# Shaping a nanobody against a beta-lactamase-related protein

A phenylalanine lies on a strand at our binding site, the only large aromatic hydrocarbon side chain there. Around it are a histidine on another strand, a helix bearing a glutamate, and a loop with two aspartates. Our target is a beta-lactamase-related domain-containing protein from Burkholderiaceae, possibly just one domain of it, and our binder is a nanobody. All the structures and binding effects we discuss are computed, and none has been measured.

Target sequence: MKKRRISPEEFISKVNAELPRMPGYVHGMCVFLYPDGVDAAYASGYDVHPKSALTRGVVGYAASQVLFYFDVNPQISRVP

Starting nanobody: QVQLQESGGGLVQAGGSLRLSCAASGRTSSIFSMGWFRQAPGKEREFVAAVRWPDDDTYYADSVKGRFTISRDNAKNTVFLQMNSLKPEDTAVYYCAGRRSIHLSSDVERYNYWGKGTQVTVSS

Backbone model:
């Protein structure tokens, strides 16, 4: 099955839209292109806010929902 | 490219209200906070209010607290400034601005995108 391709910016937008539906979501959780404030053409990854294990877990759920339907091109990974 | 377009400026009597809108278009997924600045004749551009996308946290200049409310419509990439209890000293050109950063700032130099401005004139 062929997944639709989306940009890193579209990925971030879709993950942020999914977050409020995820178990453990707390208002203010988000993802953003890394480094913070970077132009998308120069992003090296994406990061979570607030930086915590809880946020990373909730983001993991949201990102999995998005990646079920979409391939991200160019590839982008969450920063450690 | 990001384009910011203000609307809602005009002439209003002191004590009145006005609602400014700023519509963002283009690659708007890169904007994580937006704000309003204003510039009166002969003065430097000054911070009014800002809101950030993730949690709608807000920050206001002391001169407008309690009178102005910034808000955002995420579905339409639009930011609003509700201005109540307007005073002649609120007369200025109001500029919408956007940042790629998720952090709020009152520093004009930290904003990446700017609108062309809309005039607000408050008469006695």
């Amino acid at each position: 099955m062929k997944k639709r391709r989306i940009s890193p910016e579209e990925f971030i937008s879709k993950v942020n839209a999914e977050l409020p539906r995820m178990p453990g979501y707390v208002h203010g959780m988000c993802v953003f292109l890394y480094p913070d404030g970077v132009d998308a053409a120069y992003a090296s990854g994406y990061d979570v806010h607030p930086k915590s294990a809880l946020t990373r877990g909730v983001v993991g759920y949201a990102a999995s929902q998005v990646l079920f339907y979409f391939d991200v091109n160019p590839q982008i990974s969450r920063v450690p | 490219q990001v384009q910011l377009q203000e609307s809602g400026g005009g002439l209003v009597q002191a004590g009145g209200s006005l609602r400014l809108s700023c519509a963002a278009s283009g690659r708007t997924s890169s904007i994580f906070s937006m704000g309003w600045f204003r510039q009166a004749p002969g003065k430097e551009r000054e911070f009014v209010a800002a809101v950030r996308w993730p949690d709608d946290d807000t920050y206001y200049a002391d001169s407008v607290k309690g009178r102005f409310t910034i808000s955002r419509d995420n579905a339409k990439n639009t930011v609003f400034l509700q201005m109540n209890s307007l005073k002649p000293e609120d007369t200025a050109v109001y500029y919408c601005a956007g940042r790629r950063s998720i952090h709020l700032s009152s520093d004009v130099e930290r904003y990446n995108y700017w609108g062309k401005g809309t005039q607000v004139t408050v008469s006695s």

We number each chain sequentially, without an antibody numbering scheme. At the start, the nanobody's CDR1 loop pairs Arg27 with the target's Glu9 and lays its own Phe32 against the target's Ile12 and Phe32. CDR2 reaches the target's Asn16, His27, Gly28, Cys30 and His49. CDR3 meets the target's Phe32, His49 and the loop from Asp36 to Asp39. Every edit is to the nanobody, and each design builds on, and is compared with, the best design so far.

## 1. Ser30Asn and Ile102Val

We begin with Ser30Asn in CDR1 and Ile102Val in CDR3, a pair predicted to be tolerated, with no real gain. Ser30 only grazes the target's Glu9, and asparagine adds faint contacts with the target's Leu33, Val38 and Ala40. Valine, like isoleucine, rests on the target's Phe32 and His49 and keeps the backbone hydrogen bond to Asp36, so a slightly smaller hydrophobic group seems able to do the same job. We cannot separate the two effects, and neither edit is kept.

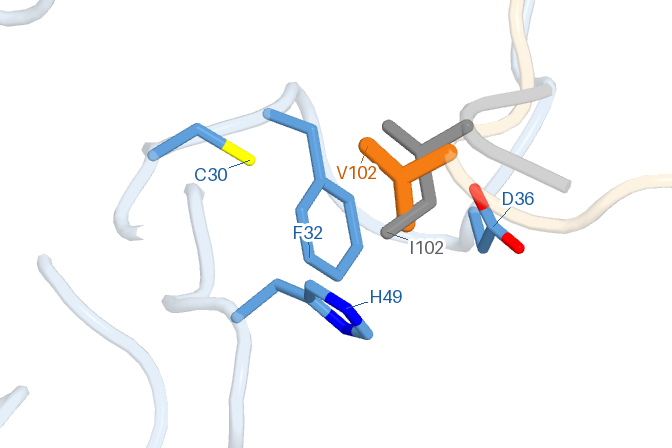
Ile102Val near the target's Cys30, Phe32, Asp36 and His49, with the old side chain gray, the new one orange and target residues blue. Only one of the repeated predictions is pictured each time, with dashes for its possible hydrogen bonds; the text goes by what most predictions agree on, which may be fewer bonds.

## 2. Trp53Leu

Trp53Leu, in CDR2, is predicted to strengthen binding. Tryptophan leans on Asn16 in the target's helix, whereas leucine has no lasting contact, and the nanobody's Asp55 also eases away from the target's His27. Lost contacts do not explain a gain, though a bulky ring may be an awkward neighbour for that polar spot. This becomes the best design so far.

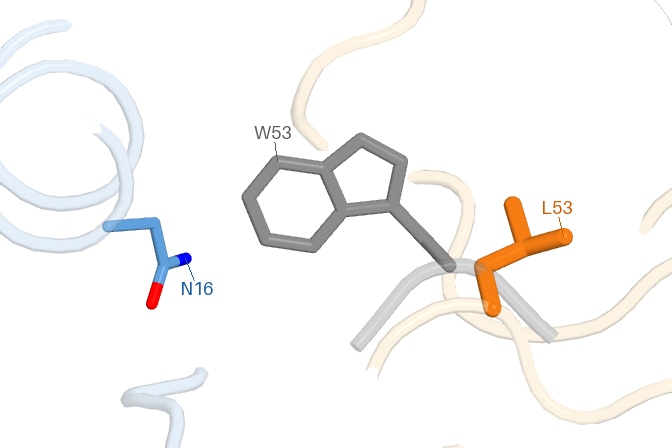
Trp53Leu beside the target's Asn16.

## 3. Asp55Ala

With Asp55Ala in CDR2, the nanobody is predicted to bind worse. The aspartate only brushes the target's His27, Gly28 and His49, while alanine settles against Gly28 and Cys30. Elsewhere, the nanobody's Arg52 gains packing on the target's His49, and its Arg100 loses packing on Asp39. A carboxylate may suit the nearby histidines even without close contact, so aspartate stays.

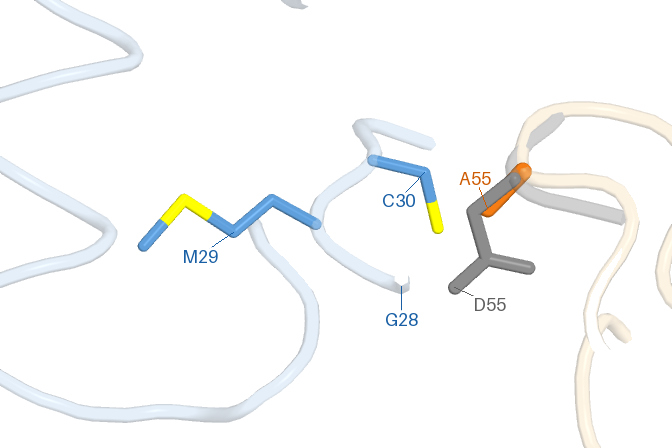
Asp55Ala with the target's Gly28, Met29 and Cys30, the old binder laid onto the new pose.

## 4. Arg100Ser

Arg100Ser, in CDR3, is predicted to be severely damaging. Arginine lies along the target's Gly37 and Asp39 and hydrogen-bonds to the Gly37 backbone. With serine, no reliable binding arrangement emerges. It probably lacks both the reach and the positive charge that suit this acidic loop, and we keep arginine.

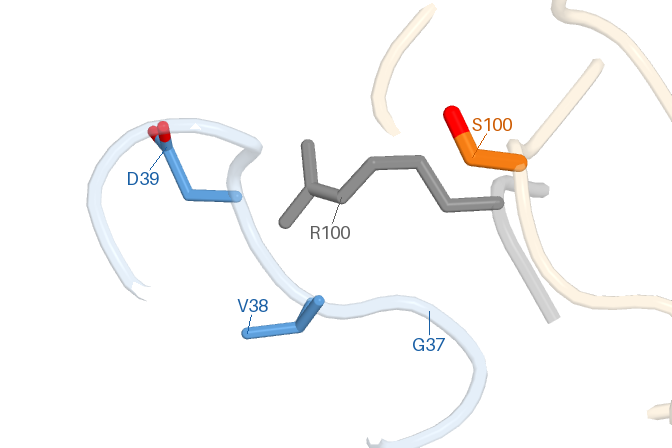
Arg100Ser by the target's Gly37, Val38 and Asp39.

## 5. Ser101His

Next door in CDR3, Ser101His is predicted to weaken binding sharply. The serine hydrogen-bonds to the target's Asp36, and the histidine version cannot be placed on the target with confidence. Histidine can donate a hydrogen bond too, but its ring may not fit where a small hydroxyl does. The edit is dropped.

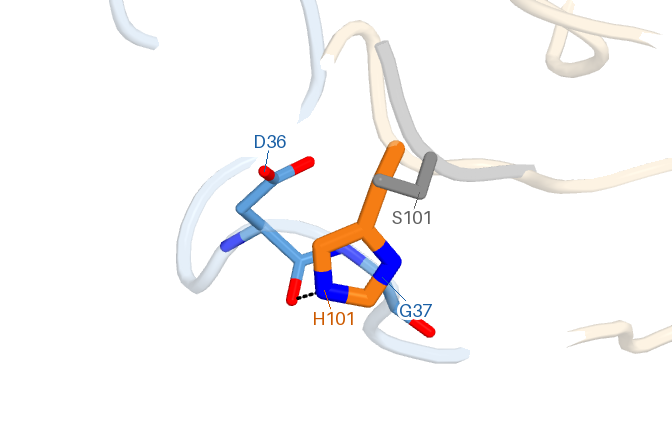
Ser101His near the target's Asp36 and Gly37.

## 6. Ser101Thr

Ser101Thr, at the same position, is also predicted to bind far worse. Threonine retains the hydroxyl that serine offers to the target's Asp36, yet it yields no trustworthy complex. Taken with histidine, this suggests a spot so tight that even an extra methyl group disturbs it. Serine remains.

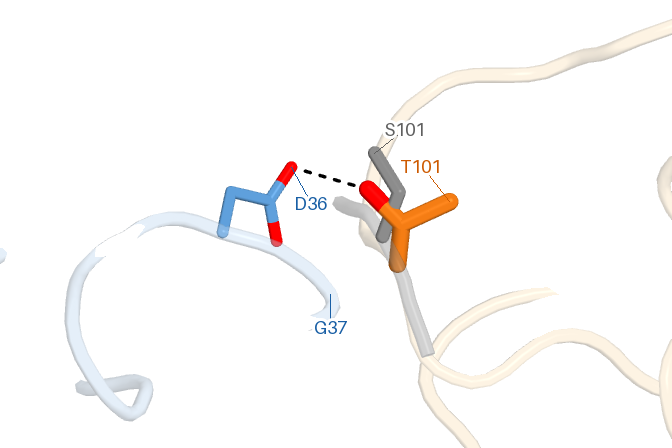
Ser101Thr near the target's Asp36 and Gly37.

## 7. Pro54Leu

Back in CDR2, Pro54Leu is predicted to be highly damaging. Proline sits against Cys30 on the target's strand, and with leucine the binding geometry becomes uncertain. Both are nonpolar, so the likely difference is shape: proline is compact and restrains the loop's backbone, while leucine is larger and leaves it freer. We retain proline.

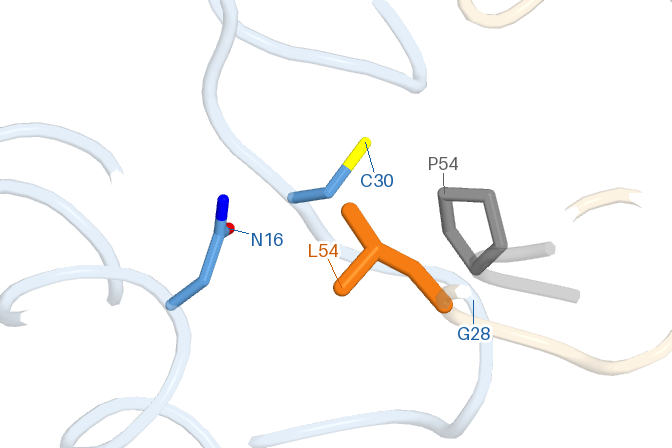
Pro54Leu with the target's Asn16, Gly28 and Cys30.

## 8. Asp56Gln

Asp56Gln, further along CDR2, is predicted to weaken binding. Aspartate only skims the target's His27, and glutamine finds no stable partner. Such a small change in contacts says little about the cause, though the longer side chain may fit this part of the loop less well. We set it aside.

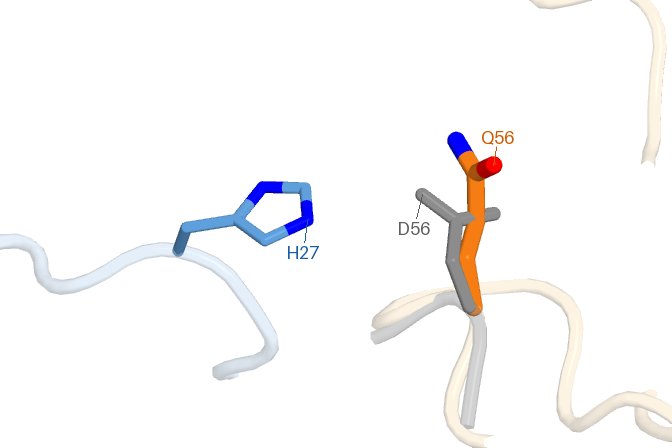
Asp56Gln beside the target's His27.

## 9. His103Arg

In CDR3, His103Arg is predicted to be advantageous. Histidine hydrogen-bonds to the target's Asp36, which arginine hardly reaches, so direct contacts do not account for the gain. One possibility is that a positive charge near the acidic loop helps from a distance. We carry Arg103 forward alongside Leu53.

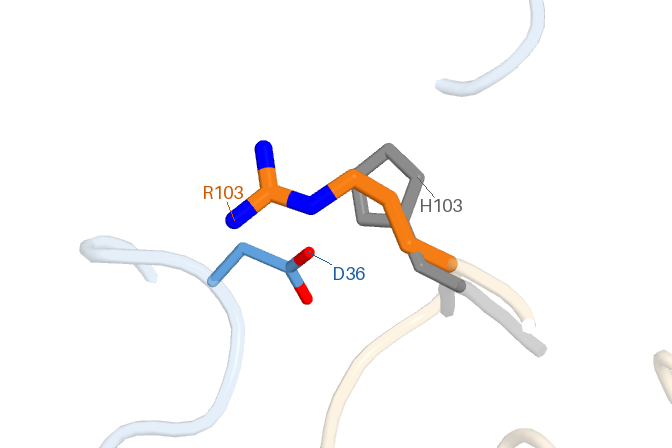
His103Arg near the target's Asp36.

## 10. Ser30Ile

The nanobody is predicted to bind better with Ser30Ile in CDR1. Where serine has only a glancing contact with the target's Glu9, isoleucine packs against it. Glutamate has a hydrocarbon stem beneath its charge, and a nonpolar side chain may cover that more effectively than serine or the asparagine we saw earlier. Ile30 joins the best design so far.

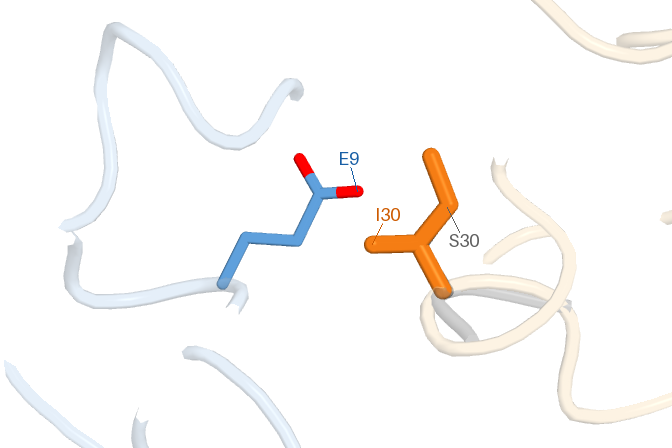
Ser30Ile beside the target's Glu9.

## 11. Asp56Tyr

Asp56Tyr, in CDR2, is predicted to be damaging. Tyrosine turns the aspartate's faint touch on the target's His27 into real packing, and the nanobody's Asp55 gains a hydrogen bond to the target's His49. These added contacts leave the loss unexplained. As with glutamine, a larger side chain may burden the loop, and we do not keep it.

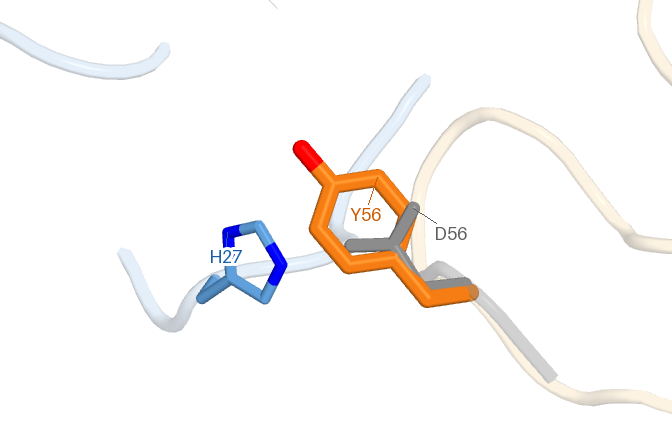
Asp56Tyr beside the target's His27.

## 12. Ser33Thr and Asp56Gly

Together, Ser33Thr in CDR1 and Asp56Gly in CDR2 are predicted to strengthen binding. Neither serine nor threonine at position 33 holds a contact with the target, and glycine gives up the aspartate's slight brush with the target's His27. The benefit may be indirect, since glycine allows backbone turns that other residues resist and threonine could steady the nanobody's own structure. We cannot credit either edit alone, and both go forward.

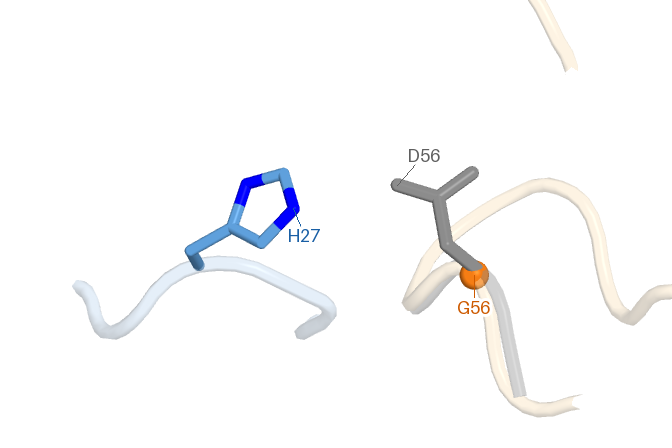
Asp56Gly beside the target's His27.

## 13. Ile102Gln

Ile102Gln, in CDR3, is predicted to weaken binding greatly. Isoleucine nestles against the target's Phe32, Asp36 and His49, with its backbone hydrogen-bonded to Asp36. With glutamine the nanobody binds in a different orientation, and the new side chain lands on the target's helix, packing against Ile12 and Ser13 and hydrogen-bonding to Ser13 and Asn16. Since valine preserved the original arrangement, we can infer that the aromatic patch prefers a hydrophobic partner. Isoleucine stays.

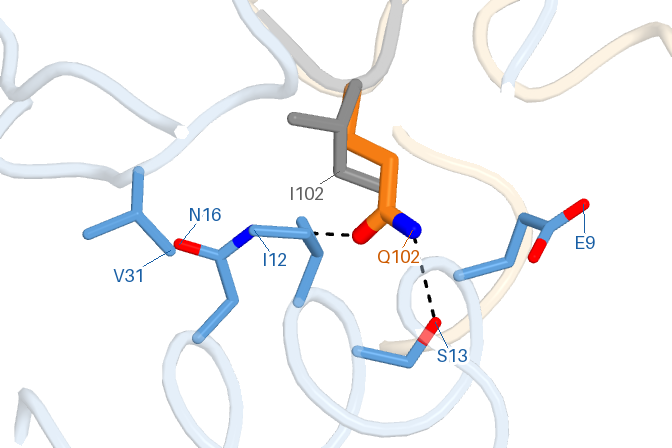
Ile102Gln with the target's Glu9, Ile12, Ser13, Asn16 and Val31, the old binder laid onto the new pose.

## 14. Arg100Met

With Arg100Met in CDR3, the design is predicted to bind worse. In the best design so far, arginine runs along the target's Gly37, Val38 and Asp39 and hydrogen-bonds to the backbone of Gly37 and Val38. Methionine keeps only the packing on Gly37. Its length may preserve a fit that serine could not, but it has neither the charge nor the hydrogen-bond donors, and we discard it.

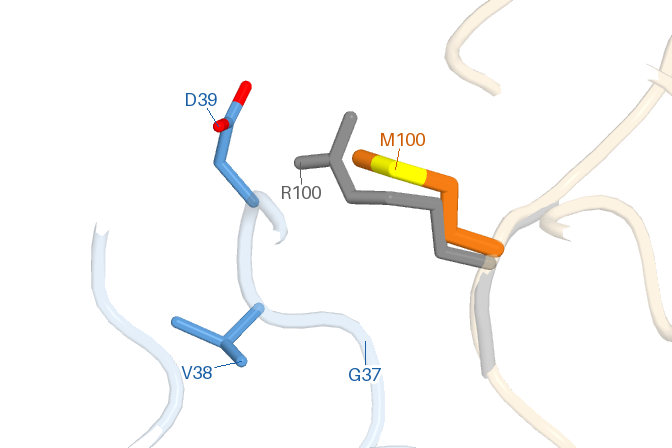
Arg100Met by the target's Gly37, Val38 and Asp39.

## 15. Asp55Thr

Asp55Thr, in CDR2, is predicted to be very damaging. By now the aspartate hydrogen-bonds to the target's His49, and threonine, like alanine, lies against Gly28 and Cys30 instead. The nanobody's Ser29, Pro54 and Asp57 pick up contacts with the target's Glu9, Asn16 and His27, respectively. However, the nanobody's Phe32 loses the target's Cys30 and Val31, and Pro54 loses Gly28. The carboxylate seems to help seat the neighbouring residues, so we keep it.

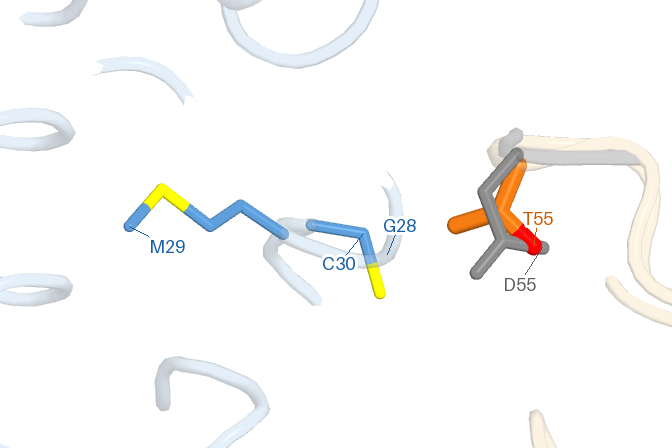
Asp55Thr with the target's Gly28, Met29 and Cys30, the old binder laid onto the new pose.

## 16. Arg100Lys

Arg100Lys, in CDR3, is predicted to weaken binding. Lysine still packs on the target's Gly37 and forms a salt bridge with Asp39, but arginine's hydrogen bonds to the Gly37 and Val38 backbone disappear, as does the packing on Val38. Length and charge are apparently not enough. With serine and methionine, this points to arginine's flat guanidinium group and its array of donors, and arginine stays.

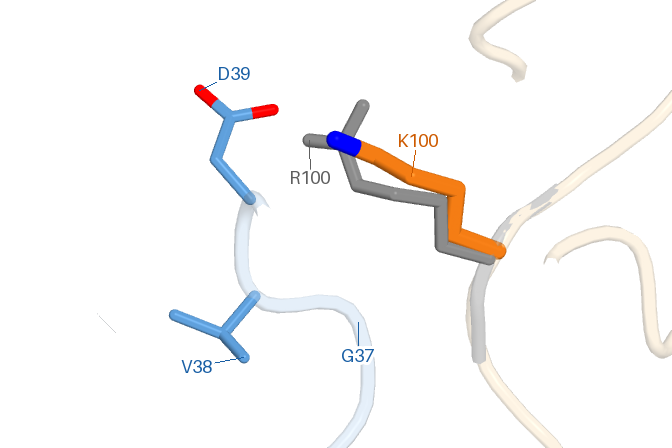
Arg100Lys by the target's Gly37, Val38 and Asp39.

## 17. Arg52Glu

For Arg52Glu, in CDR2, the design is predicted to bind much worse. Arginine lies against the target's His49, and glutamate leaves us without a credible complex. The shorter side chain may lose that packing, and its negative charge could be unwelcome so close to the nanobody's own Asp55. This edit is not kept.

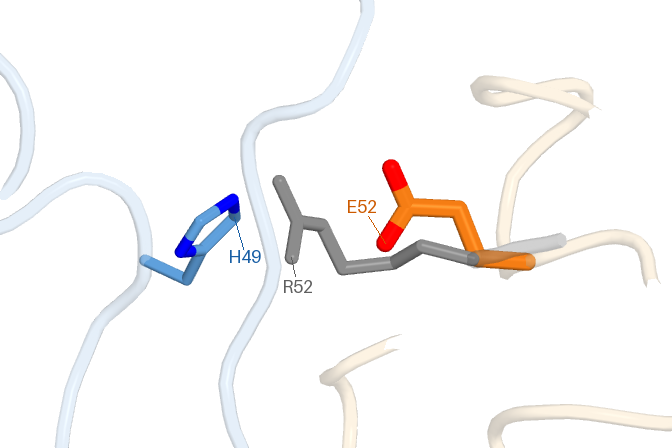
Arg52Glu near the target's His49.

## What this target wants

The best design overall is design 12, which carries Ser30Ile, Ser33Thr, Trp53Leu, Asp56Gly and His103Arg. It is predicted to bind far better than the starting nanobody, and its modelled interface is confident.

Final nanobody: QVQLQESGGGLVQAGGSLRLSCAASGRTSIIFTMGWFRQAPGKEREFVAAVRLPDGDTYYADSVKGRFTISRDNAKNTVFLQMNSLKPEDTAVYYCAGRRSIRLSSDVERYNYWGKGTQVTVSS

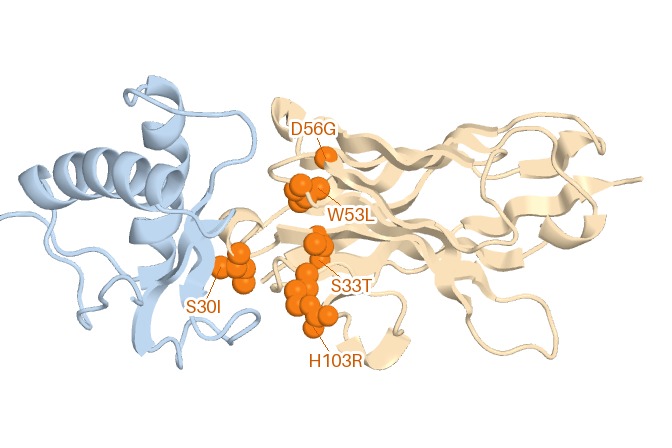
The whole final complex, with the target pale blue, the binder pale orange and the side chains that differ from the start as orange spheres.

In CDR3, the predictions favor arginine at 100 to hydrogen-bond to the backbone of the target's Gly37 and Val38, a small serine at 101 for Asp36, and a branched hydrophobic residue at 102 against the target's Phe32 and His49. In CDR2, they favor Arg52 and Asp55 at the target's His49, with compact Pro54 on Gly28 and Cys30. In CDR1, they favor nonpolar Ile30 against the target's Glu9. The nanobody's Arg27, paired with Glu9, and its Phe32, spanning the target's Ile12 and strand, also carry the modelled interface, though neither was varied.

Around that core, the predictions prefer leucine to tryptophan at 53, arginine to histidine at 103, and Gly56 together with Thr33. They argue against extra bulk at 54, 56 or 101, a polar side chain at 102, charge reversal at 52, and giving up Asp55 or Arg100. On this target, a new contact alone is a poor guide to stronger predicted binding.